Scientist: The target is the N-terminal domain of a cyanobacterial protein from the orange carotenoid protein (OCP) family. Where does our 71-residue minibinder sit on it?

The target sequence is: MALYTEIKSDFNKAVEIFDSFTTDDKLALLWFIYEKMGNSITPAAPNAAEPAIAGGLFEQVGEKSQEEQLEIMRDIVSRKDTEYSRQYGGFSANTKLAFWYFLAKGMVEGLIIPMPDQYDLGDAENEWLGSIESLEFNTQITVLRELADHMGIDPTANVSV

The starting binder is: SRRRRSKAELFALARRETEEWARENGIDADVYLLLFDNPDSESEEVLVIAEIKDKEDGVEYTLDIYVPRWQ

The predicted pose of the binder on its target:
Amino acid sequence: MALYTEIKSDFNKAVEIFDSFTTDDKLALLWFIYEKMGNSITPAAPNAAEPAIAGGLFEQVGEKSQEEQLEIMRDIVSRKDTEYSRQYGGFSANTKLAFWYFLAKGMVEGLIIPMPDQYDLGDAENEWLGSIESLEFNTQITVLRELADHMGIDPTANVSV
Amino acid sequence: SRRRRSKAELFALARRETEEWARENGIDADVYLLLFDNPDSESEEVLVIAEIKDKEDGVEYTLDIYVPRWQ
């Protein structure tokens, strides 16, 4: 009872703290997490099948200039009402997670705007990152999935006047 | 004593489970798998995300597949 409450409380606290960070800090934190865990994520060997669901949005983003790519990523993270944010918002939580993996992989491969050579996180962001990196791997994935699921906007949301 | 499954073995288990799910739901599907496995982890299960596209109507599904790490 208390152990499960403690784990859930720490998990929810990590998500709440992340939600308080700036958009660009959120993007940087996602990159730093994927940079460290990227060797632990493996796609199946490609075959002649069509791209994965997340891969479709990734391909659309890859067709844009680096400046447009960054704005699309910012818009998704900040939940701005754009066509890309609605498309992302229609994904399952796992598809959202996979989308960020493809973006990070694309940043390494030169398809997506790279991380700046120096990006200085504040003390709170570094502390948060350290707390995530200390978690068991499957818990790190669970946290990332929850973060990704809070981004974008529901494509069916009623935009009232 | 137990043996750590290889990536190929983990993929095979996940693909089998995903194909069984598709069959049970009457779906002829294209399947994409993404394996999340840290070599230093000793967890009992490994996450594989399965993205599934119905070839007939294009409807898309995502499954969390947890496969046993140990044989």

Colleague: Its first strand pairs with the target's backbone from Ser40 to Ala44. Its side chains meet a hydrophobic surface that includes the target's Ile41, Pro43, Ala98 and Ile141, next to polar Asn94 and Arg145. All structures and binding outcomes here are computational predictions, and none has been measured.

Scientist: Call the best design so far the reference, and number mutations on the binder. What does Glu51Arg+Lys53Arg do to target engagement?

Colleague: Probably nothing appreciable, so the start remains the reference. On the binder's second strand, Glu51 rests against the target's Ile53 and hydrogen-bonds to its backbone and to Thr95. Arg51 still touches Ile53 but bonds to the target's Ala52 backbone, while binder Arg53 only grazes Ala52. One long side chain may be standing in for another.

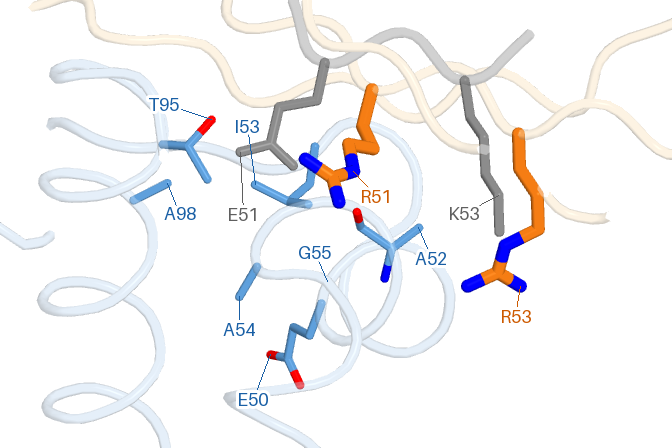
Glu51Arg+Lys53Arg, with old side chains in gray, new ones in orange, and target residues including Ala52, Ile53 and Thr95 in blue. Only one of the repeated predictions is pictured each time, with dashes for its possible hydrogen bonds; the description keeps to bonds found in a majority of the models.

Scientist: If Tyr32Phe+Phe36Tyr were made, would binding suffer?

Colleague: No, it is predicted to improve, and this mutant becomes the reference. Both positions lie on the first strand. Tyr32 touches the target's Ala52, whereas Phe32 also reaches Pro43 and Phe102, nonpolar neighbors that may prefer a ring without a hydroxyl. Tyr36 keeps Phe36's contacts with the target's Ile41, Leu97, Phe137 and Ile141. Neither mutation can be credited alone.

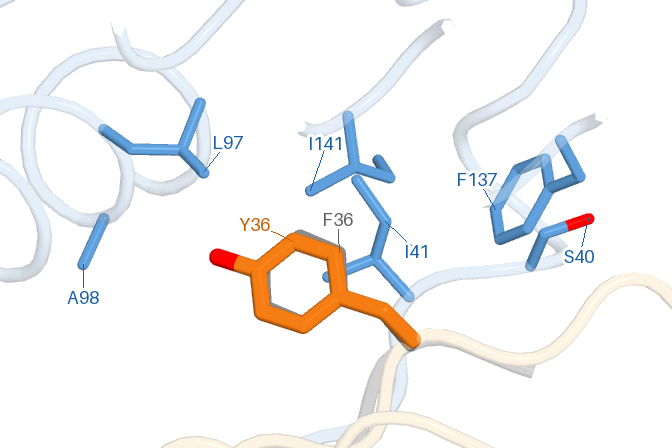
Phe36Tyr beside the target's Ile41, Leu97, Phe137 and Ile141.

Scientist: Does Leu34Val compromise binding relative to the reference?

Colleague: Yes, predicted binding weakens, so leucine stays. From the first strand, Leu34 reaches the target's Ile41, Pro43, Ala98 and Tyr101. Valine keeps only Pro43. It is hydrophobic too, but apparently too short to fill the space.

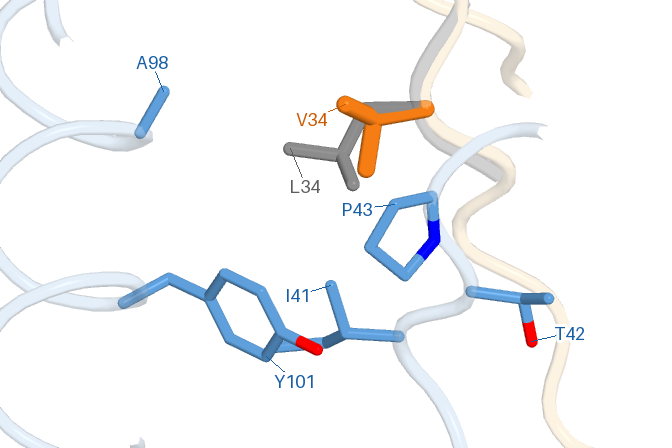
Leu34Val among the target's Ile41, Pro43, Ala98 and Tyr101.

Scientist: What would you predict for Thr62Asp?

Colleague: Probably stronger engagement, and it joins the reference. On the third strand, Thr62 touches and hydrogen-bonds to the target's Asn94. Aspartate preserves that and adds a bond to the target's Ser92, so its carboxylate seems well placed to bridge these polar residues.

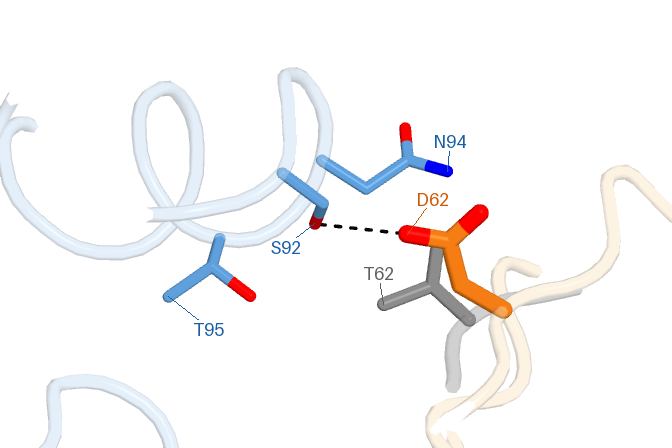
Thr62Asp with the target's Ser92, Asn94 and Thr95.

Scientist: Would binding suffer with Leu34Ser?

Colleague: Yes, severely in the prediction, so the reference stands. Leu34 lies against the target's Ile41, Pro43 and Ala98, but the serine mutant cannot be placed reliably on the target. As with valine, lost hydrophobic bulk is a likely cause.

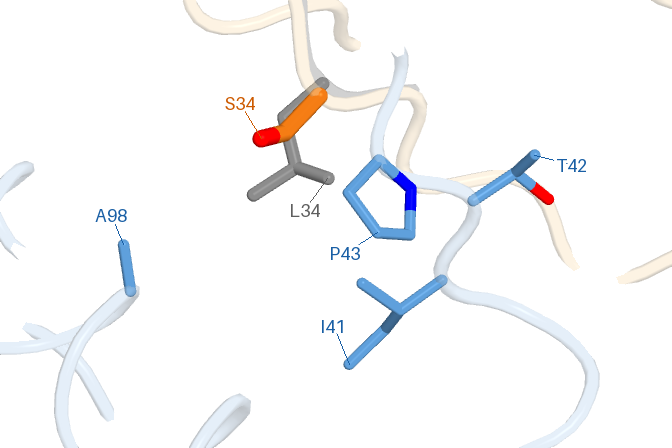
Leu34Ser with the target's Ile41, Pro43 and Ala98.

Scientist: Does Arg15Trp+Tyr36Gln compromise binding?

Colleague: Yes, a large loss is expected, and neither is kept. In the binder's helix, Arg15 only brushes the target's Ala44, while tryptophan leans on Pro46. Gln36 retains the target's Ile41 and Ile141 but loses Leu97. Removing an aromatic ring from that hydrophobic patch may be costly, though the mutations' effects are not separated.

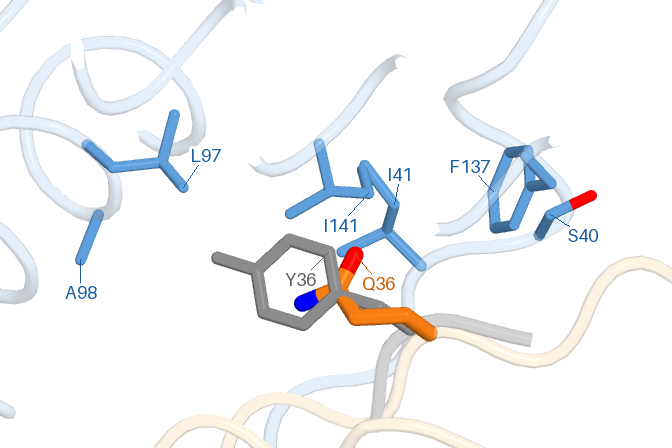
Tyr36Gln near the target's Ile41, Leu97 and Ile141.

Scientist: Predict the consequence of Tyr36Glu+Asp64Tyr.

Colleague: Probably much weaker engagement, so the reference is unchanged. Tyr36 covers the hydrophobic patch, and Asp64, on the third strand, forms a hydrogen bond to the target's Asn94 and a salt bridge with Arg145. The mutant has no trustworthy bound arrangement. Adding charge at the patch or removing it opposite Arg145 could each be responsible.

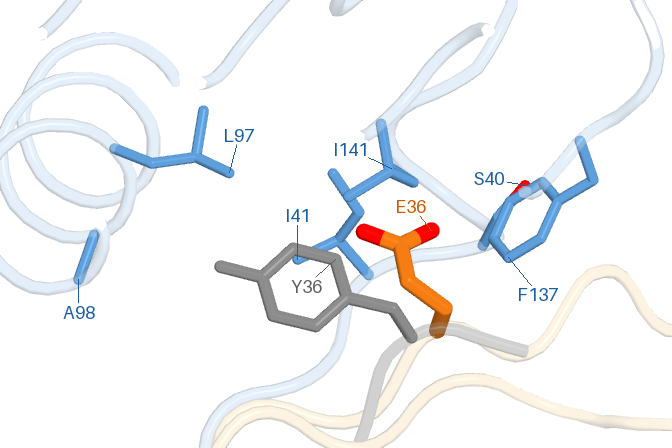
Tyr36Glu with the target's Ile41, Leu97, Phe137 and Ile141.

Scientist: If Glu51Asp were made, would binding suffer?

Colleague: Yes, modelled binding falls sharply, and glutamate stays. Aspartate still touches the target's Ile53 but loses the hydrogen bond to Thr95, and binder Asp62 loses its bond to target Asn94. The charge is the same, which suggests that reach matters.

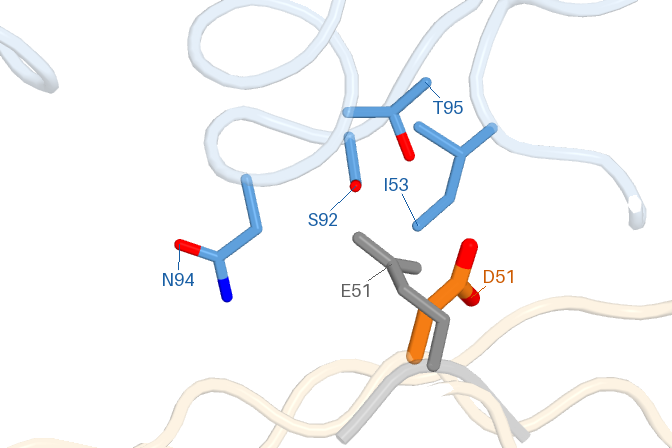
Glu51Asp beside the target's Ile53, Asn94 and Thr95.

Scientist: Does Phe11Leu compromise binding?

Colleague: No, it is a predicted improvement and is carried forward. From the helix, Phe11 contacts the target's Thr42, Pro43 and Ala44. Leucine touches only Ala44, while binder Phe32 gains the target's Ala45. The smaller residue may let its neighbors settle, but the contacts do not clearly explain the gain.

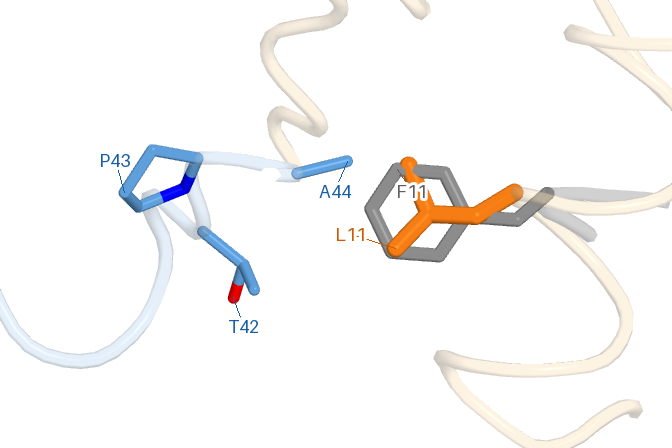
Phe11Leu next to the target's Thr42, Pro43 and Ala44.

Scientist: What do you expect from Asn38Gly?

Colleague: Probably weaker engagement, so asparagine stays. In the loop after the first strand, Asn38 rests on the target's Phe137, whereas glycine only skims Phe137 and Ser40. Removing the side chain presumably costs packing and may loosen the loop.

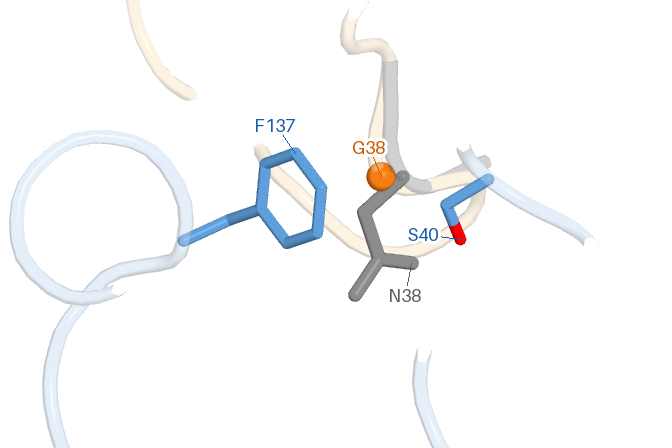
Asn38Gly with the target's Ser40 and Phe137.

Scientist: Would Leu11Trp+Leu33Thr make binding suffer?

Colleague: Yes, the computed loss is large, and both are set aside. Trp11 still touches the target's Ala44, and Thr33 keeps the first strand's backbone bond to it. Elsewhere, binder Phe32 loses target Ala45, and binder Glu51 and Asp62 lose hydrogen bonds to target Ile53 and Asn94, respectively. Either mutation might shift how the binder sits.

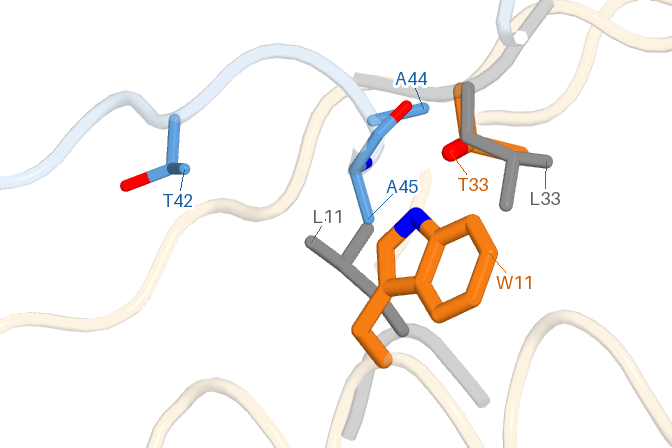
Leu11Trp+Leu33Thr near the target's Thr42, Ala44 and Ala45.

Scientist: Does Ile49His compromise binding relative to the reference?

Colleague: Yes, heavily according to the prediction, so isoleucine remains. On the second strand, Ile49 lies against the target's Asn94, and histidine touches Thr95 as well. That extra contact does not explain a loss, but burying a polar ring without a good hydrogen-bond partner might.

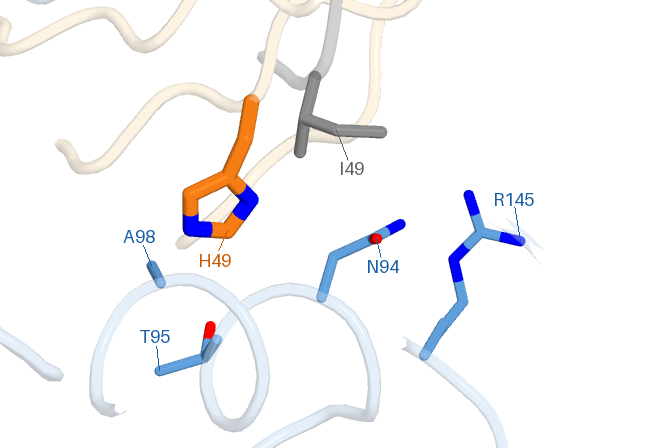
Ile49His with the target's Asn94, Thr95, Ala98 and Arg145.

Scientist: How would Asp37Gln affect engagement?

Colleague: Probably by weakening it greatly, so it is not kept. This loop position retains its backbone pairing with the target's Ser40 and even adds a bond there, while binder Asp30 loses its packing against target Glu50. The contacts offer no clear reason, though aspartate may help shape the loop.

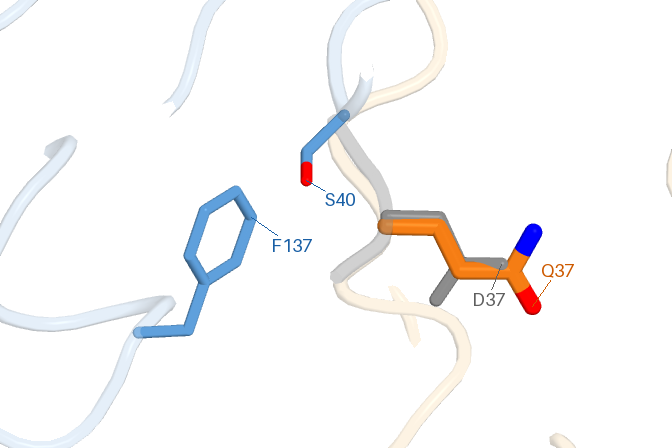
Asp37Gln beside the target's Ser40 and Phe137.

Scientist: If Glu51Asn were made, would binding suffer?

Colleague: Yes, it is expected to suffer badly, and the reference holds. Asparagine keeps contact with the target's Ile53 and Thr95 and adds a bond to Ser92, but loses glutamate's bond to the Ile53 backbone. As with aspartate, a shorter polar side chain seems a poor fit.

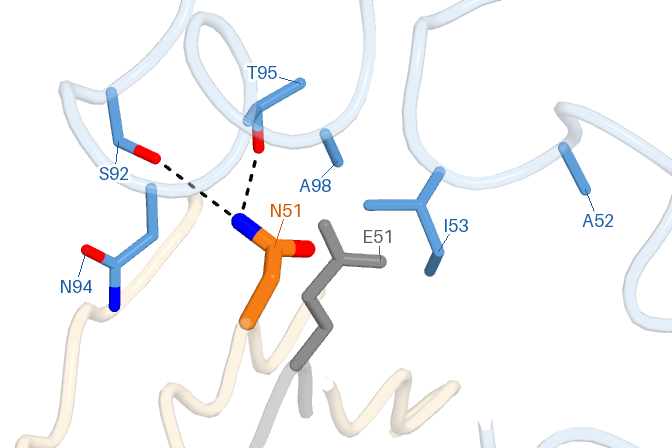
Glu51Asn among the target's Ile53, Ser92 and Thr95.

Scientist: Does Tyr36Val compromise binding?

Colleague: Yes, predicted binding is far worse, so tyrosine stays. Its ring spans the target's Ile41, Leu97, Phe137 and Ile141, while the valine mutant's placement is too uncertain to read. A small hydrophobic side chain apparently cannot replace that broad surface.

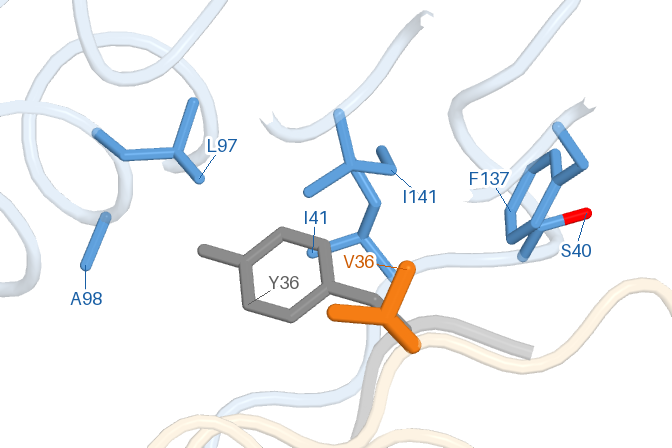
Tyr36Val with the target's Ile41, Leu97, Phe137 and Ile141.

Scientist: Predict the consequence of Glu51Phe.

Colleague: Probably stronger engagement, making this mutant the reference. Phenylalanine gives up the hydrogen bonds to the target's Ile53 backbone and Thr95, and instead lies across Ile53, Asn94, Thr95 and Ala98. Binder Phe32 also gains the target's Pro51 and Ile53. Taken with arginine, aspartate and asparagine, this suggests that reach and packing matter more here than charge.

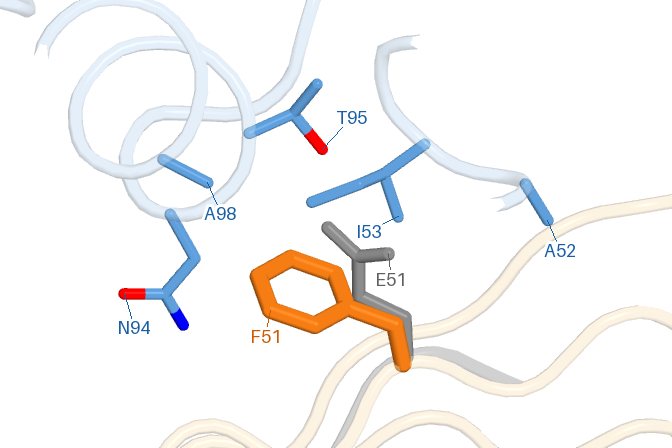
Glu51Phe with the target's Ile53, Asn94, Thr95 and Ala98.

Scientist: Which design ranks best overall?

Colleague: The one carrying Phe11Leu+Tyr32Phe+Phe36Tyr+Glu51Phe+Thr62Asp. It is predicted to bind far better than the start, with a confidently modelled interface.

Its sequence is: SRRRRSKAELLALARRETEEWARENGIDADVFLLLYDNPDSESEEVLVIAFIKDKEDGVEYDLDIYVPRWQ

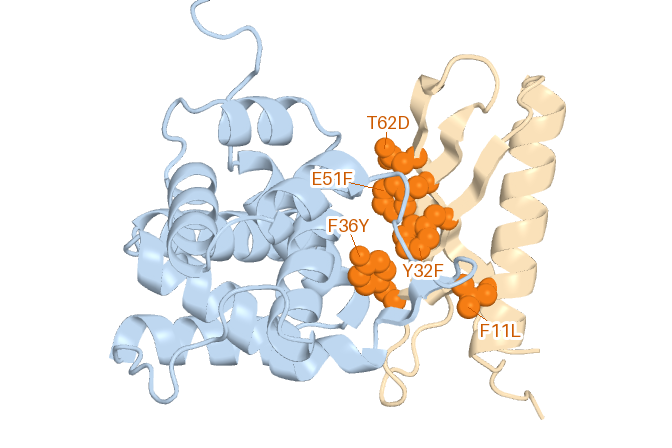
The final complex, with the target in pale blue, the binder in pale orange, and side chains that differ from the start as orange spheres.

Scientist: So what does this target want from a binder?

Colleague: The predictions favor backbone pairing from binder residues 33, 35 and 37 to the target's Ala44, Thr42 and Ser40, flanked by substantial hydrophobic side chains. On the binder, that means leucine at 34, aromatic rings at 32, 36 and 51, and leucine in preference to phenylalanine at 11. At the polar edge, they favor binder Asp62 bridging the target's Ser92 and Asn94, alongside binder Asp64 facing target Arg145.

They also favor keeping the binder's Asp37, Asn38 and Ile49, and avoiding smaller residues at 34, loss of the ring at 36, and short polar residues at 51.